# Antibody side chains at the surface of Na(+)-translocating NADH-quinone reductase subunit B

Target, Na(+)-translocating NADH-quinone reductase subunit B from Gammaproteobacteria: MIKFLMSSIAKQPISIDKLEVQSFEMNVYLVKLHTLHSAGFVYDKNDRPMRFHNSQQVRDAFEQCDVKEAVMVHDSPYDEMVGNPNKAEQSTEMPFSMQQPY

Starting antibody Fv: VH: QVQLVQSGAEVKKPGSSVKVSCKASGYTFTLYNLSWVRQAPGQGLEYLGIIQPYKSAKNYNEKFKGRVTITADKSTSTAYMELSSLRSEDTAVYYCARANFFIDNSEDDDDVWGQGTMVTVSS VL: DVVMTQSPLSLPVTLGQPASISCRSSQSLLDKFGETDLYWFQQRPGQSPRRLIYKASNRASGVPDRFSGSGSGTDFTLKISRVEAEDVGVYYCMQNLKLPWTFGQGTKLEIK

H: and L: mark heavy- and light-chain residues, numbered sequentially along each chain, and target residues have no prefix. All structures and binding effects here were computed, not measured.

In the starting model, the heavy chain covered the target's Q12–S15 loop and nearby D17, T35, L36 and H37, while CDR-H3 reached K3. In CDR-L1, L:D31 and L:D37 formed salt bridges with K11, and L:F33 lay against M6, S7, A10, M50 and A61. Each mutant was made from and compared with the working design, the best one up to that point.

## K11 and the Q12–S15 loop

H:Q52L with L:D37R was predicted to bind far worse than the start. In CDR-H2, H:Q52 had hydrogen-bonded to the S15 backbone, which a leucine side chain cannot do. Arginine put a positive charge where aspartate had paired with K11. Either could have hurt, but the mutant gave no reliable model to inspect.

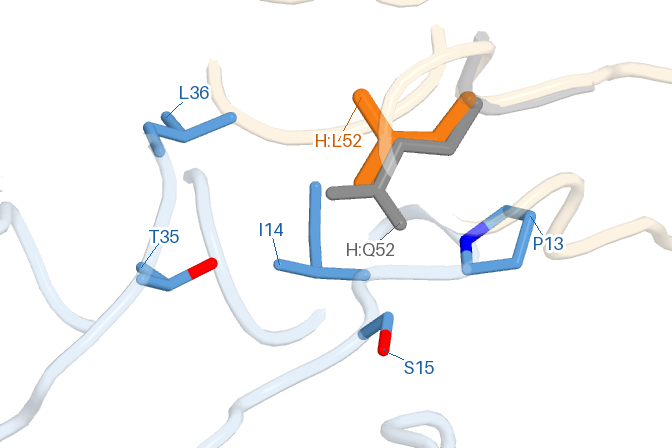
H:Q52L overlaid on the earlier pose near P13, I14 and S15, with the old side chain gray, the new one orange and target residues blue. Only one of the repeated predictions is pictured each time, with dashes for its possible hydrogen bonds; the text counts only contacts that most of the models share.

H:N33V with L:E35Q scored far below the start. H:N33, in CDR-H1, had hydrogen-bonded to Q12 and the P13 backbone, while L:E35 had rested against K45. The mutant's placement was uncertain, but losing the asparagine amide seemed the likelier cost, since glutamine largely preserves glutamate's shape.

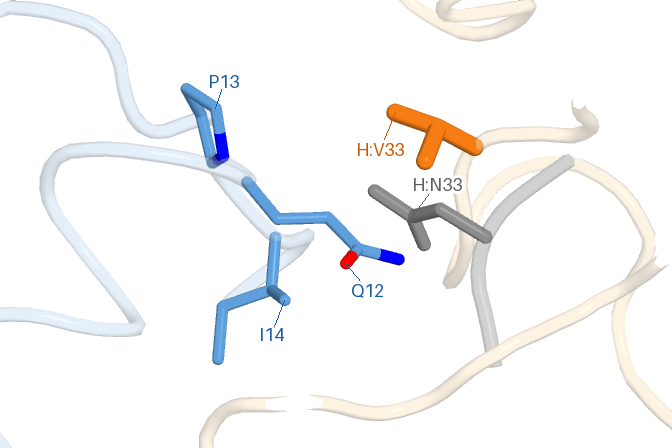
H:N33V beside target Q12, P13 and I14.

Combining H:F101Y with L:D37K was computed to be strongly unfavorable. The CDR-H3 phenylalanine had contacted Q12, and no dependable complex showed where tyrosine went. As with arginine, lysine at light-chain position 37 probably turned attraction to K11 into repulsion, although neither reversal was tested alone.

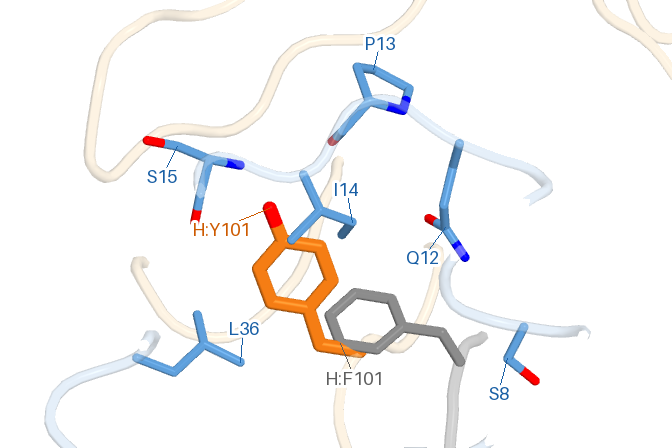
H:F101Y superimposed on the earlier pose, with S8, Q12 and P13.

H:Q52S with H:N100E was predicted to boost binding, and this mutant became the working design. Serine gave up the bond to the S15 backbone and only grazed P13–S15. In CDR-H3, glutamate kept the position's backbone hydrogen bond to Q12 and added a hydrogen bond to S8. The benefit may have come from that bond, from reduced crowding beside the target loop, or from both.

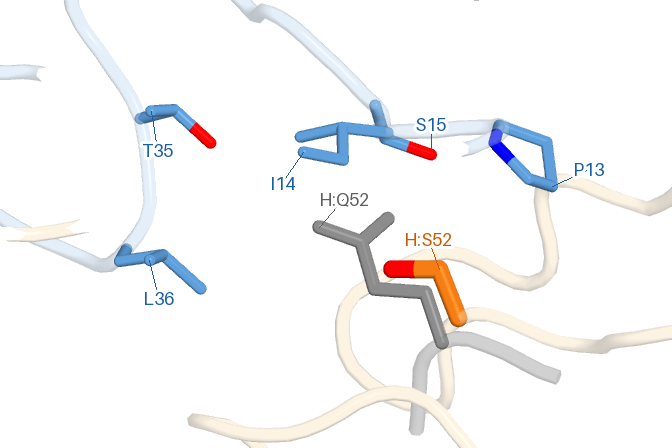
H:Q52S next to target P13, I14 and S15.

## The D17 patch and the K11 helix

H:Y54R with L:N96S scored far below the new working design. In CDR-H2, H:Y54 had lain across D17, T35, L36 and H37, hydrogen-bonding to D17 and the L36 backbone. L:N96, in CDR-L3, had merely brushed K11. Arginine might seem a natural partner for D17, but it probably could not replace the ring's fit. Its actual contacts could not be modelled reliably.

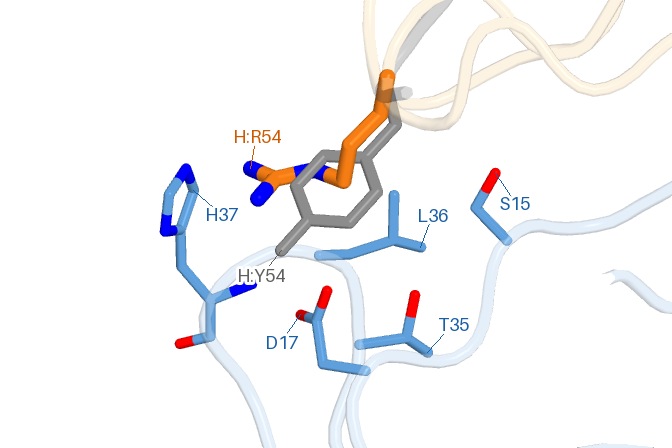
H:Y54R placed on the earlier pose among D17, T35, L36 and H37.

The pair L:D31E and L:N96D was predicted to diminish binding. The longer L:E31 lost the K11 salt bridge and only skimmed S7. K11 instead paired with L:D96 and hydrogen-bonded to L:Y39, while H:I103 lost contact with F4. This suggested that the placement of acids around K11 mattered as well as their charge.

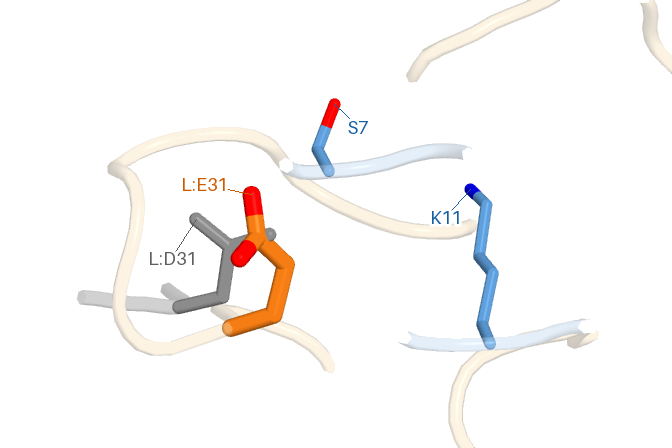
L:D31E with target S7 and K11.

## The surface around I14 and L36

H:A57F with H:F102I was predicted to bind worse. In CDR-H2, H:F57 retained alanine's contacts with P13 and I14 but traded S15 for C65 and D66. In CDR-H3, H:I102 kept the backbone bond to L5 and contacts with I9, I14 and L36, but no longer reached S8 or Q12. The smaller side chain may have underfilled this site, though the added bulk in CDR-H2 could also have contributed.

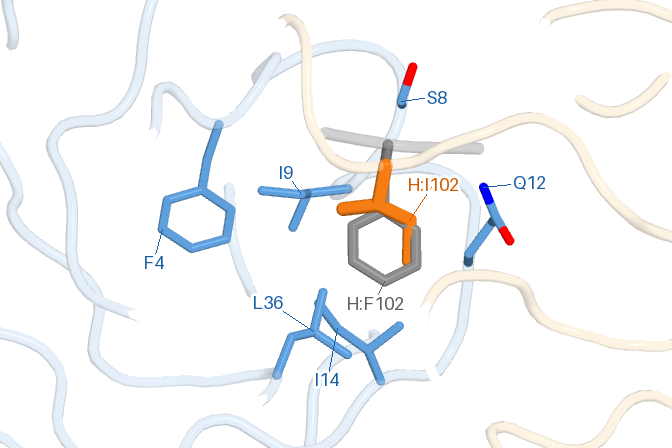
H:F102I amid S8, I9, Q12, I14 and L36.

A large loss of binding was predicted for H:A57S with H:I103W. Serine gained hydrogen bonds to S15 and D66 but lost alanine's contact with I14. H:I103 had nestled against I2, F4 and L36, whereas tryptophan met I14 instead, and H:Y54 lost T35 and H37. The new polar bonds apparently did not make up for the disturbed packing.

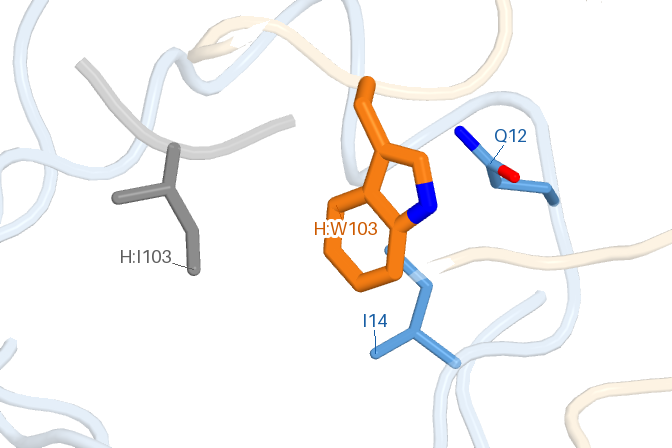
H:I103W near Q12 and I14, with the earlier binder overlaid on the new pose.

H:Y54H with H:S56Y was computed to be highly unfavorable. Histidine preserved the D17 hydrogen bond and touched S15 and L36, but lost T35, H37 and the bond to the L36 backbone. Its CDR-H2 neighbor hardly met S15 as either serine or tyrosine. Bonding to D17 therefore seemed to be only part of what H:Y54 supplied.

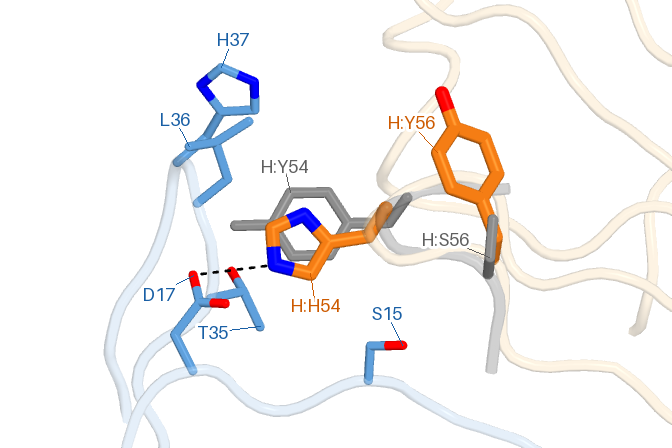
H:Y54H and H:S56Y with S15, D17, T35, L36 and H37.

The mutant carrying H:S52V and H:F102Y scored far below the working design. It yielded no trustworthy bound structure. Tyrosine added a hydroxyl to a ring that had sat among I9, I14 and L36, where burying an unpaired polar group could be costly. Valine, like leucine earlier, removed the polar side chain beside S15.

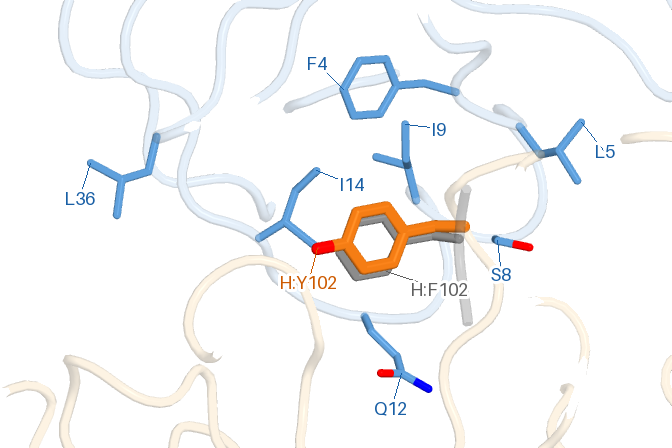
H:F102Y surrounded by F4, L5, I9, I14 and L36.

H:Y54D with L:E35T was predicted to diminish binding sharply. Aspartate hydrogen-bonded to S15 and formed a salt bridge with K68, abandoning the tyrosine's partners, while the light-chain contact shifted from K45 to S7. Loss of the aromatic surface, perhaps compounded by repulsion from D17, offered a plausible explanation.

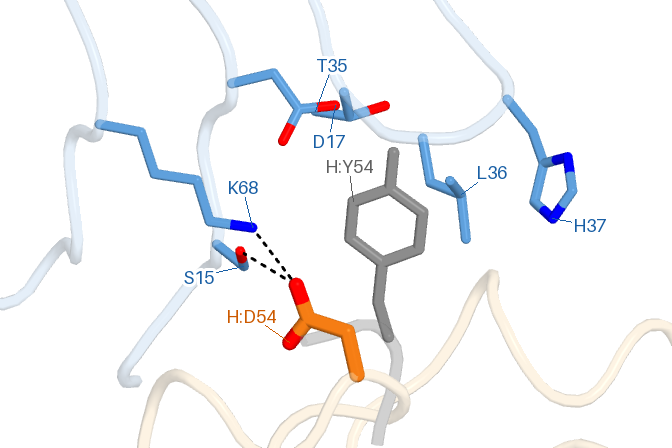
H:Y54D with target S15, D17, L36 and K68.

## The S7–K11 helix and its neighboring loops

H:E100Q with L:L97D scored about level with the working design and was not kept. Glutamine lost the S8 hydrogen bond but retained the backbone bond to Q12. In CDR-L3, aspartate stayed at the fringe of K11, as leucine had. Unless the changes offset each other, the S8 bond was worth little, which weakened it as an explanation for the earlier gain.

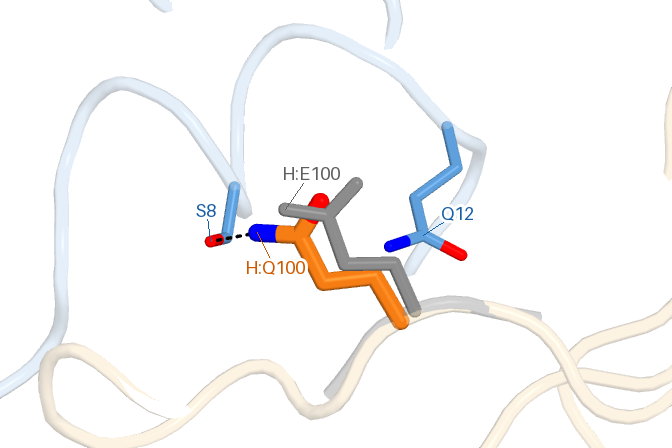
H:E100Q alongside S8 and Q12.

H:F101I with H:F102W was predicted to bind far better, and both replacements were carried forward. Where H:F101 had only grazed S8, H:I101 hydrogen-bonded to it through its backbone. H:W102 kept the L5 backbone bond and contacts with S8, I9, I14 and L36, gave up Q12, and reached F4 and T35. Elsewhere, L:D31 gained a hydrogen bond to S7, and L:W101 to the K11 backbone. The broad indole probably filled the hydrophobic site more completely, although its effect was not separated from that of isoleucine.

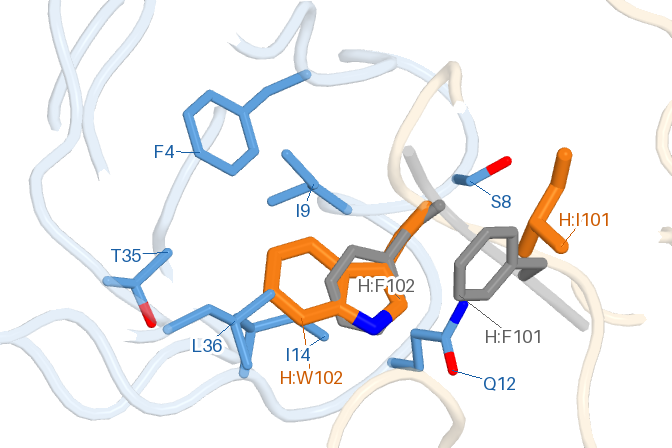
H:F102W and H:F101I among F4, S8, I9, I14, T35 and L36.

Against this working design, H:I101G with L:D31I was computed to be very unfavorable. Isoleucine could provide neither the K11 salt bridge nor the S7 hydrogen bond of L:D31. Glycine could in principle keep the backbone bond to S8, but may have loosened CDR-H3. The modelled complex was too uncertain to check either idea.

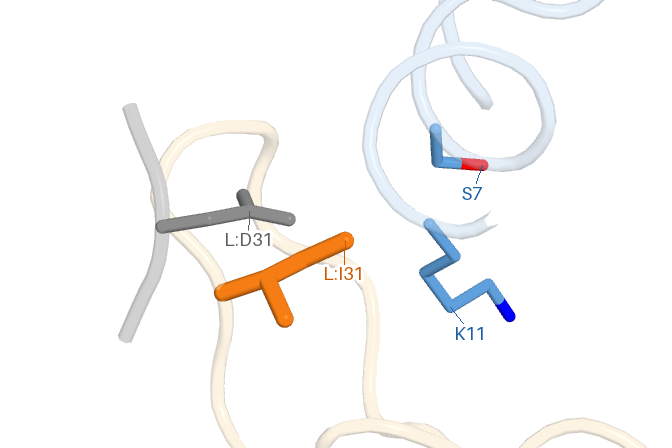
L:D31I near target S7 and K11.

H:Y54T with H:A57Y was predicted to bind much worse. No reliable binding geometry emerged. Threonine was probably too short to span D17 and T35–H37, and tyrosine may have crowded the spot where H:A57 had fitted against P13–S15 with a backbone hydrogen bond to S15.

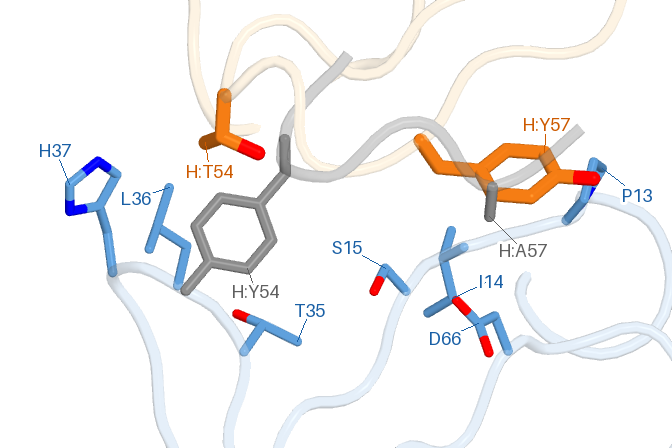
H:Y54T and H:A57Y with P13, I14, S15, L36, H37 and D66.

## The whole interface

The best design of the series carried H:Q52S, H:N100E, H:F101I and H:F102W, and scored far above the start in predicted binding.

Its sequences: VH: QVQLVQSGAEVKKPGSSVKVSCKASGYTFTLYNLSWVRQAPGQGLEYLGIISPYKSAKNYNEKFKGRVTITADKSTSTAYMELSSLRSEDTAVYYCARAEIWIDNSEDDDDVWGQGTMVTVSS VL: DVVMTQSPLSLPVTLGQPASISCRSSQSLLDKFGETDLYWFQQRPGQSPRRLIYKASNRASGVPDRFSGSGSGTDFTLKISRVEAEDVGVYYCMQNLKLPWTFGQGTKLEIK

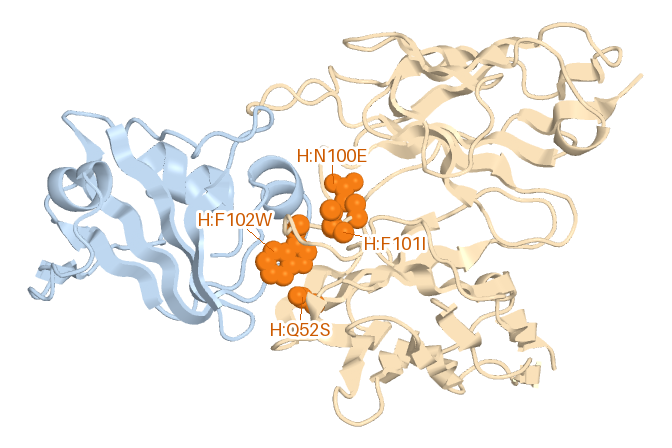
The whole final complex, with the target pale blue, the binder pale orange and side chains that differ from the start as orange spheres.

Because replacements came in pairs, preferences at single positions remained inferences. On the hydrophobic surface around F4, I9, I14 and L36, the predictions favored the large aromatic H:W102 flanked by H:I101 and H:I103, with CDR-H3 backbone bonds to K3, L5, S8 and Q12. They also favored H:Y54 spanning D17 and T35–H37, and small H:S52 and H:A57 with polar H:N33 along the Q12–S15 loop. K11 was best served by the short acids L:D31 and L:D37, while glutamate and glutamine appeared similarly suitable at heavy-chain position 100.

The predictions argued against positive charge at L:D37, a longer or nonpolar side chain at L:D31, and every tested replacement of H:Y54. They likewise disfavored aliphatic residues at H:N33 or H:S52, bulky rings at H:A57 or H:I103, and isoleucine or tyrosine in the site filled by H:W102.